# Reshaping a minibinder against 4a-hydroxytetrahydrobiopterin dehydratase

The starting design is an 89-residue helical minibinder that rests its first and fourth helices against the target, 4a-hydroxytetrahydrobiopterin dehydratase from a Flavobacteriaceae bacterium.

Target sequence: MTLYTSNTYAIALEEAAEHWHWLNGALNAEFLFLDFKEAFAFMQQVANLAENHQHHPDWQNIYNKVQIRLHTHDQKAVTDLDIELAKSISALYEKLISAKI

Starting design: SLDKMKEKFELRLEYSVKTRELNEDEAEKVLKIFDEMMEKFKDKLEKGEASAEDLEKAVEDLLKDEKDEAVKKFVRIVVLGRFKFAAAQ

Predicted structure:
């Protein structure tokens, strides 16, 4: 299992790097939607991704905003589990917003 | 493909205004910074010579007098992230 640092996480994320930033030993993202219903629908789909990955985010929703924090508690670090889930979440977000642009 | 990078960025930026992540004045500032980054790094990106460190320094130089936290956050995450990805290609 690979552990990541503030210097290595972005390369591993590939195109998803534009959504995530390093803060306090975790990957952090903020996703905004047109309204609350779109934000909640996104969260329902992220929940499916989390179950498929068997890895789950720390997150919150405020109106049209979804804030997501990923880290691997057992490792006290960012791992491949966080990177792979982050990439899946970013791909989902891009798919959803491409339908709205 | 660097030409497509700007086109894709403009679409992403338009969406940021629709969601009120940025207002129109903030989006205009961000676009200007994106264009300055492209002007500075287009040749280095094409040659595979752009380093993450140089990109980070350029972003901070462009933001040195910027006080708008939404602009700084968006540039540091979205703009810089796109240039780092382009540099890694």

On the binder's first helix, Leu11 meets target Ile101, and Tyr15 lies against target Leu34, Tyr93, Ile97 and Ile101. Binder Thr19 covers target Leu32, Phe33 and Leu34 and makes a backbone hydrogen bond to target Asn64. In the following loop, binder Glu21 also leans on target Leu32.

The fourth helix faces a more polar surface. Binder Lys73 and Arg82 form salt bridges with target Glu30 and Glu18, respectively. Binder Ile77 rests on target His19 and His21, and binder Phe85 on target Glu14 and Glu15.

All structures and outcomes here come from comparing computed models, not from measurements. Each round makes changes to the binder and compares the result with the parent, the best design up to that point.

## 1. Y15W and R82F

Is the predicted effect of Y15W with R82F on affinity positive, negative or null? Negative, so the parent stays.

The larger ring of binder Trp15 hydrogen-bonds to target Tyr93 and the backbone of target Leu32, and reaches target Lys100. On the fourth helix, binder Phe82 still touches target Glu18 but cannot form arginine's salt bridge, although binder Lys8 picks one up. Losing the arginine may be the cost, but the paired changes cannot be judged separately.

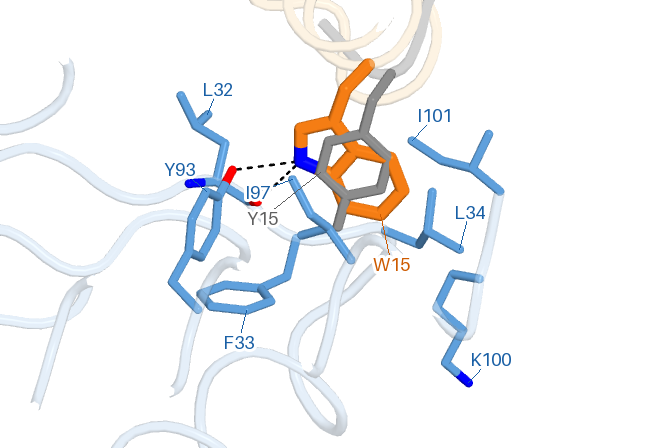
Y15W, with the old side chain in gray, the new one in orange, and target residues including Leu32, Leu34, Tyr93 and Ile97 in blue. Dashes in these pictures mark polar contacts in a single prediction; some don't hold up in repeat predictions, and the text doesn't count them.

## 2. I77N

Suppose I77N were present: would the design be predicted to bind more poorly? No, it is predicted to bind better, and it becomes the parent.

Binder Ile77 lies against target His19 and His21, whereas the smaller, polar Asn77 only grazes target Glu18. The contacts do not explain the gain, though they suggest that the design can manage without packing on the histidines.

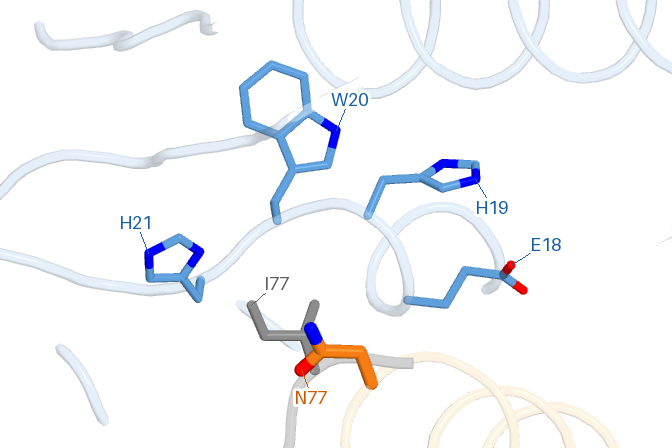
I77N beside target Glu18, His19, Trp20 and His21.

## 3. V78D

Does V78D do anything to predicted binding? Yes, it weakens it greatly, and the change is dropped.

Binder Val78, on the fourth helix, just brushes target Glu18. With aspartate there, the model finds no reliable placement for the binder. A charge may be hard to accommodate where valine sits, especially a negative one beside a glutamate.

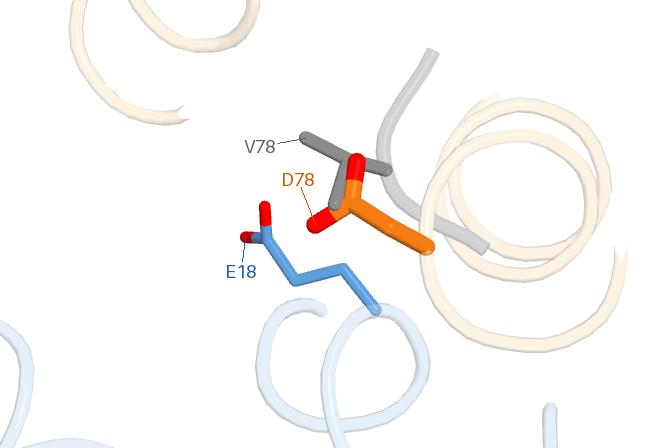
V78D near target Glu18.

## 4. T19V

True or false: T19V strengthens modelled binding. True, and Val19 is carried forward.

Valine has much the same shape as threonine, with a methyl in place of the hydroxyl. Binder Val19 keeps the contacts with target Leu32, Phe33 and Leu34, and this greasy patch plausibly prefers a wholly nonpolar partner. Nearby, binder Tyr15 trades its contact with target Leu34 for a hydrogen bond to the backbone of target Leu32, while binder Lys18 gains one to the backbone of target Lys100.

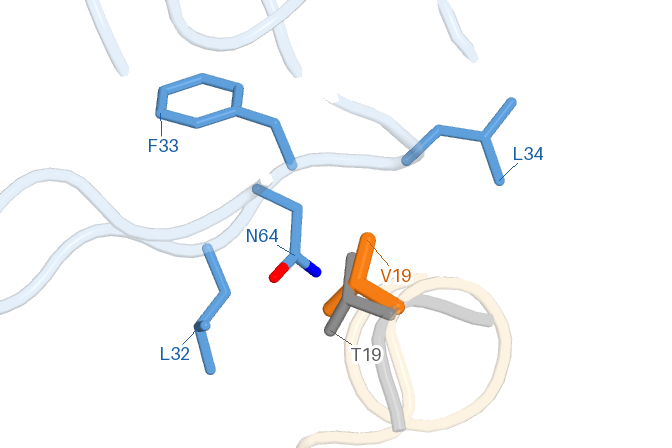
T19V with target Leu32, Phe33, Leu34 and Asn64.

## 5. R12Y

Would a colleague be justified in expecting the R12Y variant to bind more poorly than the parent? Yes, predicted binding is far weaker, and the parent stands.

Binder Arg12, on the first helix, only skims target Glu18, Tyr93, Ile97 and Ile101, yet the tyrosine variant has no dependable bound arrangement. Such light contacts hardly account for the drop. A long, positively charged side chain may matter near the target's acidic residues.

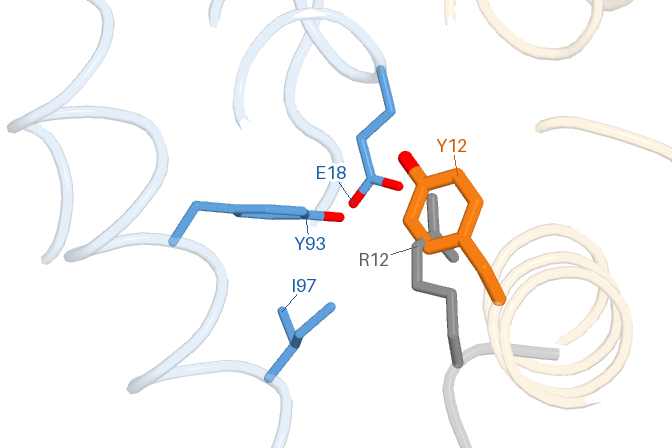
R12Y near target Glu18, Tyr93 and Ile97.

## 6. Y15I

Is complex formation predicted to be favored or disfavored by Y15I? Strongly disfavored, so Tyr15 remains.

In the parent, binder Tyr15 spans target Tyr93, Ile97 and Ile101 and hydrogen-bonds to the backbone of target Leu32. With isoleucine, the binder's position becomes uncertain. Being hydrophobic seems insufficient here, as a short, branched side chain offers neither the ring's broad face nor a hydrogen bond donor.

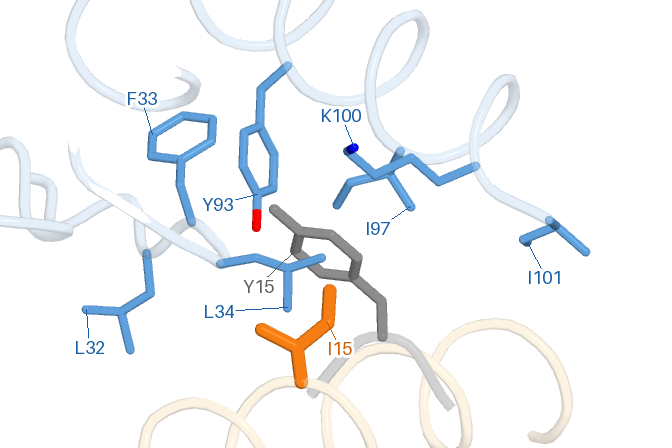
Y15I among target residues including Leu32, Tyr93, Ile97 and Ile101.

## 7. L11V, R82M and F85L

Do L11V, R82M and F85L together raise modelled affinity, lower it or leave it alone? They lower it, and none is kept.

Binder Val11 only grazes target Ile97, Ser98 and Ile101, where leucine sits firmly on Ile101. Binder Met82 still touches target Glu18 but loses arginine's salt bridges to it and to target Glu94. Binder Leu85 stays against target Glu14 and Glu15.

New contacts from binder Lys8 to target Glu18 and from binder Tyr15 to target Lys100 evidently do not compensate. Thinner packing and lost charge pairing could both contribute.

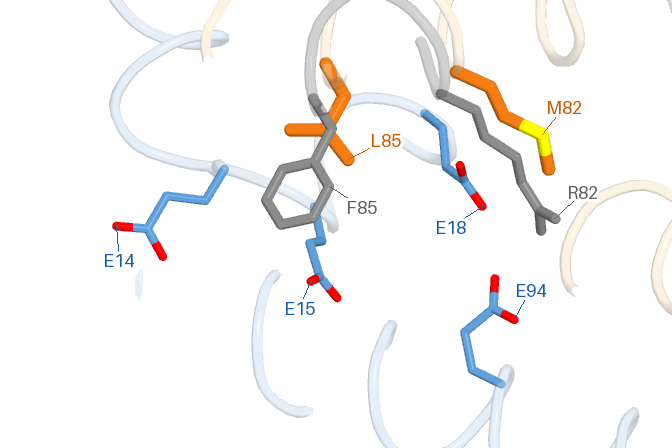
F85L and R82M with target Glu14, Glu15, Glu18 and Glu94.

## 8. K18W

If the binder carried K18W, would its predicted binding suffer? Yes, severely, and the change is discarded.

Binder Lys18, on the first helix, donates a hydrogen bond to the backbone of target Lys100. The tryptophan variant yields no trustworthy complex. A bulky, rigid ring may fit poorly where a flexible lysine can reach the target's backbone.

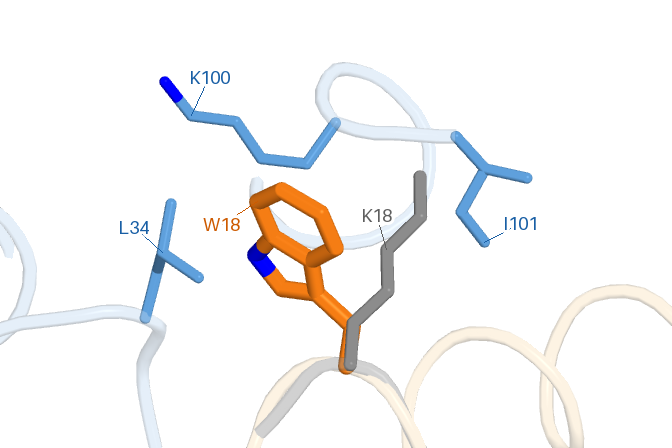
K18W laid onto the parent's pose, near target Leu34, Lys100 and Ile101.

## 9. V78R

Does V78R make any difference to computed binding? Yes, it weakens it, so Val78 stays.

Binder Arg78 makes fuller contact with target Glu18 than valine does, but forms no salt bridge. Elsewhere, binder Arg12 pairs with target Glu94, binder Lys18 meets target Leu34, and binder Tyr15 reaches target Lys100 while losing its hydrogen bond to target Leu32. Since both aspartate and arginine fall short, position 78 appears to prefer a compact, uncharged side chain.

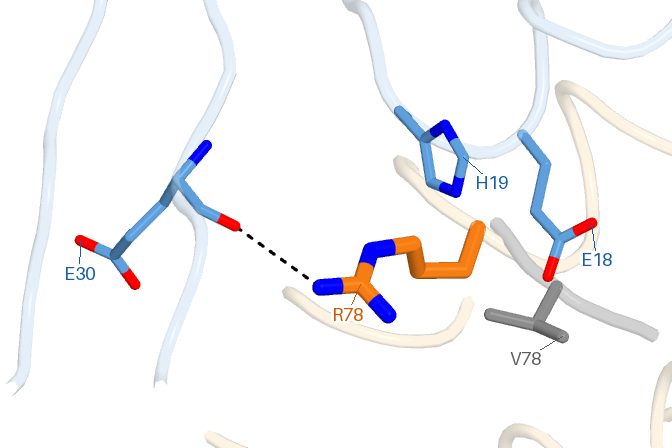
V78R with target Glu18, His19 and Glu30.

## 10. E21D

True or false: E21D tightens predicted binding. False; it gets weaker, and the parent is retained.

Both Glu21 and Asp21 in the binder's loop rest on target Leu32, and they carry the same charge, so the contacts leave the loss unexplained. Glutamate's extra methylene may simply give the leucine more nonpolar surface to lie against.

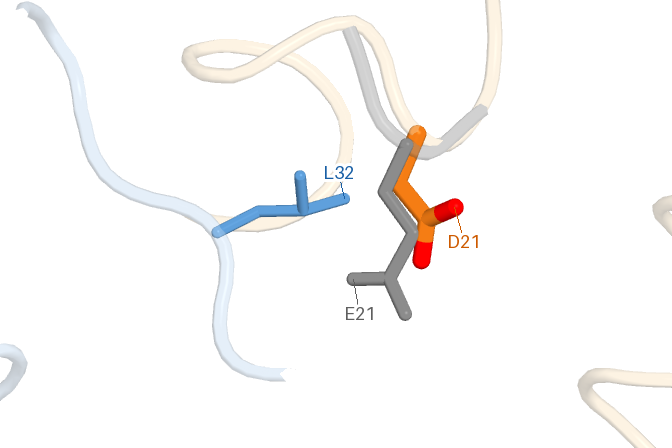
E21D beside target Leu32.

## 11. E14Y, E21R and F85W

A colleague suspects that E14Y, E21R and F85W together impair binding; does the model agree? Yes, it predicts a large loss, and all are set aside.

In the parent, binder Glu14 brushes target Ile101, binder Glu21 lies on target Leu32, and binder Phe85 covers target Glu14 and Glu15. The variant adds bulk at each site and reverses a charge. It has no convincing docked position, so the responsible change cannot be identified.

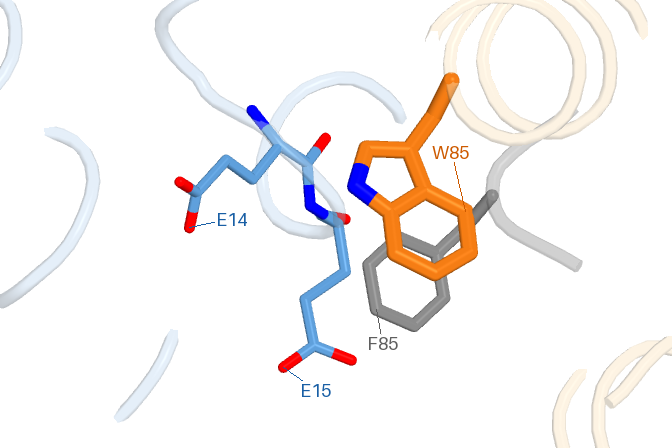
F85W with target Glu14 and Glu15.

## 12. Y15W, V59I and N77I

Do Y15W, V59I and N77I favor or disfavor the modelled complex? They favor it, and the variant becomes the parent.

Binder Trp15 gives up tyrosine's hydrogen bond to the backbone of target Leu32, but bonds to target Tyr93 and spreads across target Leu34, Ile97, Lys100 and Ile101. The restored binder Ile77 again meets target His19 and His21, while position 59, on the third helix, makes no lasting target contact with either residue. Binder Val19 gains a backbone hydrogen bond to target Asn64, and binder Lys18 loses its bond to target Lys100.

The broad indole ring is an appealing explanation, but Y15W is never tested alone, and it also appears in the losing pair of round 1.

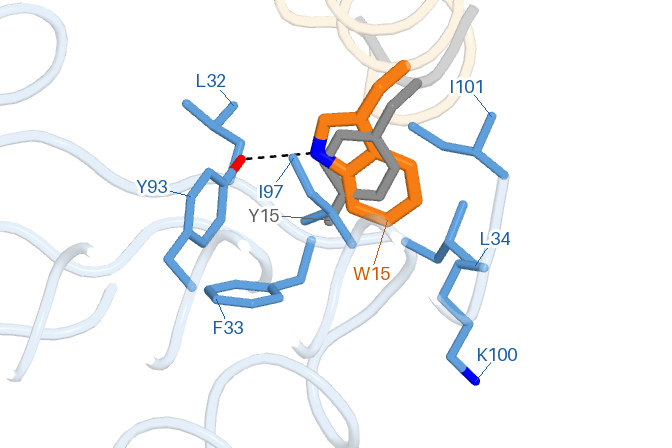
Y15W among target residues including Leu34, Tyr93, Ile97, Lys100 and Ile101.

## 13. L11V, R20K and F85Y

Is the expected effect of L11V, R20K and F85Y on affinity positive, negative or null? Sharply negative, so the parent is unchanged.

Binder Val11 again loosens the contact with target Ile101. In the loop, binder Lys20 loses arginine's light touches on target Leu34, Tyr63 and Asn64, and neighboring Val19 loses its backbone bond to that asparagine. Binder Tyr85 keeps the contacts with target Glu14 and Glu15.

There are gains too: binder Glu14 meets target Ile101, and binder Trp15 reaches target Phe33 and the backbone of target Leu32. The small losses may add up, but no single change can be blamed.

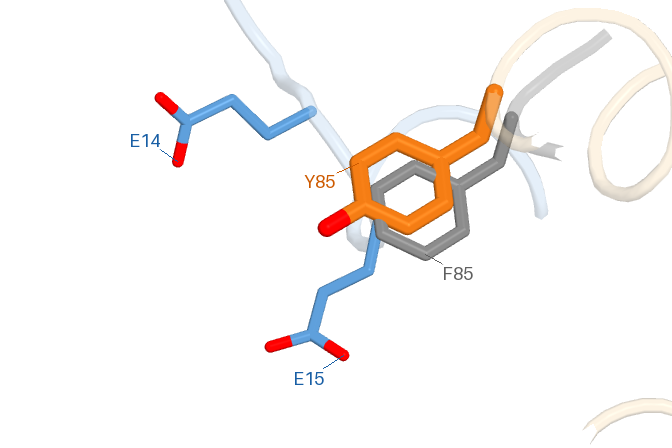
F85Y with target Glu14 and Glu15.

## 14. E10L and V17K

Suppose E10L and V17K were introduced: would the model show a poorer binder? Yes, a much poorer one, and neither is kept.

Neither of these first-helix positions holds a steady contact with the target, before or after. Binder Trp15 even gains contact with target Phe33 and a hydrogen bond to the backbone of target Leu32. The interface does not explain the drop, which may instead reflect how the binder's own helices pack.

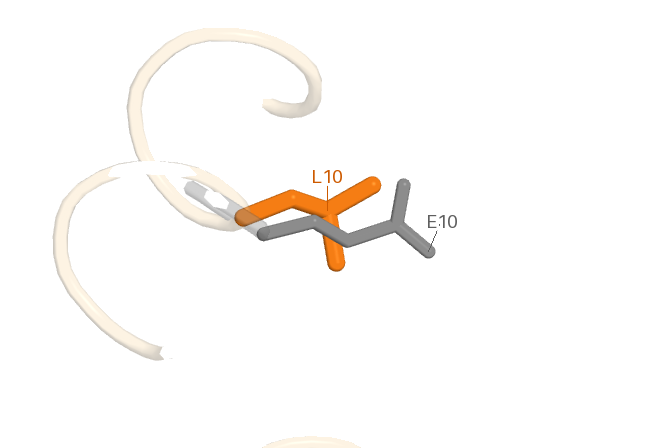
E10L, with no target residue close enough to be drawn.

## 15. R12M

Does R12M alter predicted binding at all? Yes, it weakens it drastically, and Arg12 stays.

Binder Arg12 lightly touches target Glu18, Tyr93 and Ile97. Methionine is also long and flexible but has no charge, and with it the binder finds no assured position. Taken with the tyrosine result, this suggests that arginine's charged tip matters more than its sparse contacts imply.

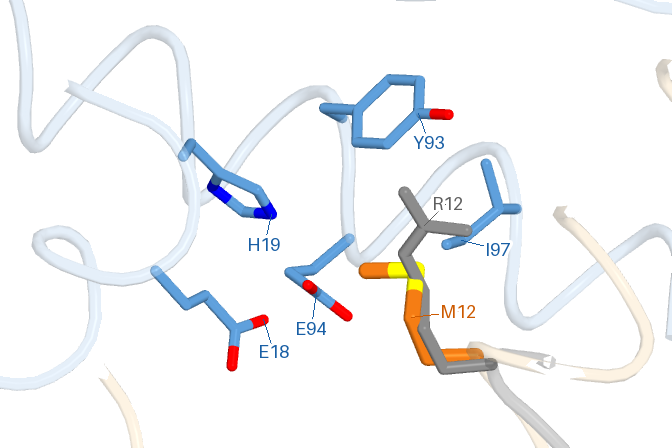
R12M near target Glu18, His19, Tyr93, Glu94 and Ile97.

## 16. A52P and K84L

True or false: A52P with K84L strengthens computed binding. True, and both pass into the parent.

Neither original residue has a persistent target contact. Now binder Pro52, on the third helix, grazes target Ile11, and binder Leu84, on the fourth, grazes target Ala10. These nonpolar touches may extend the edge of the interface, and proline may stiffen the start of its helix. The contacts are faint, however, and the credit cannot be divided.

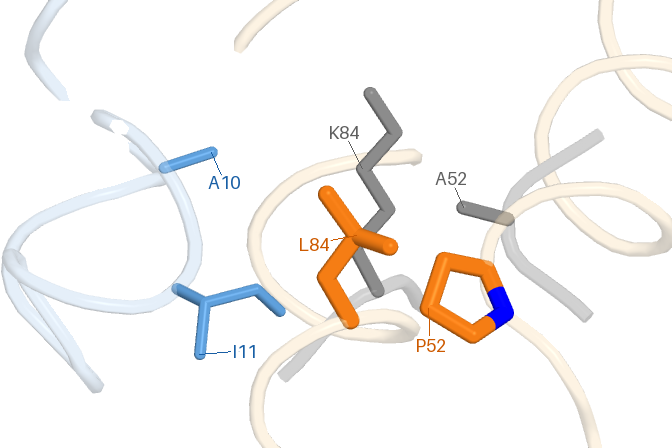
K84L and A52P near target Ala10 and Ile11.

## 17. R12E, W15L and E21L

Is it true, as a colleague thinks, that R12E, W15L and E21L would leave predicted binding weaker? Yes, far weaker, and the parent is kept.

These changes reverse the charge of binder Arg12 near target Glu18, remove the binder ring that bonds to target Tyr93, and replace binder Glu21 on target Leu32. No credible bound structure emerges. The loss fits the earlier results at positions 12 and 15, though it isolates none of the changes.

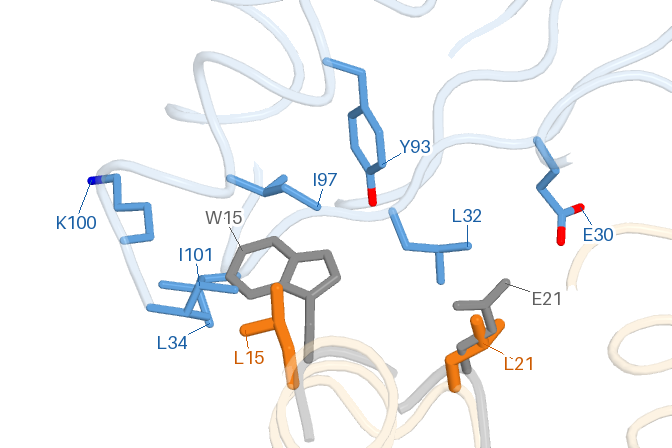
W15L and E21L laid onto the parent's pose, with target residues including Leu32, Leu34, Tyr93 and Ile97.

## The final design

The best design comes from round 16. It differs from the start by Y15W, T19V, A52P, V59I and K84L, with position 77 back at isoleucine. It is predicted to bind far better than the starting design, and its interface is modelled with confidence.

Final sequence: SLDKMKEKFELRLEWSVKVRELNEDEAEKVLKIFDEMMEKFKDKLEKGEASPEDLEKAIEDLLKDEKDEAVKKFVRIVVLGRFLFAAAQ

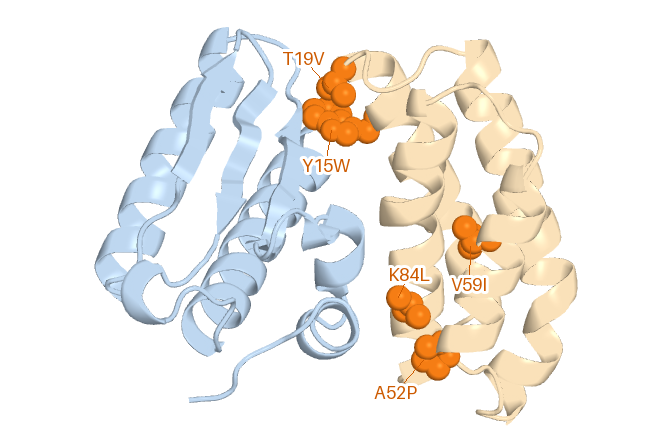
The final complex, with the target in pale blue, the binder in pale orange and the side chains that differ from the start as orange spheres.

## What this target wants

Against the target's hydrophobic patch of Leu32, Phe33, Leu34, Ile97 and Ile101, the predictions favor a large aromatic able to donate a hydrogen bond at binder position 15, and nonpolar valine at 19. Binder Leu11 and Glu21 flank them, and variants that shorten either fare worse.

Near the target's acidic residues, the predictions favor keeping binder Arg12 and Arg82, although Arg82 is only ever changed in combination. Binder Lys73 pairs with target Glu30 but goes untested, and binder Phe85 covers target Glu14 and Glu15. Position 77 appears in improved designs as both asparagine and isoleucine, while the nonpolar pair Pro52 and Leu84 is favored at the rim.

The models argue against replacing the binder's Arg12, putting an aliphatic residue at 15, tryptophan at 18 or either charge at 78. They also caution against assuming that a position is free to vary because it makes little contact with the target.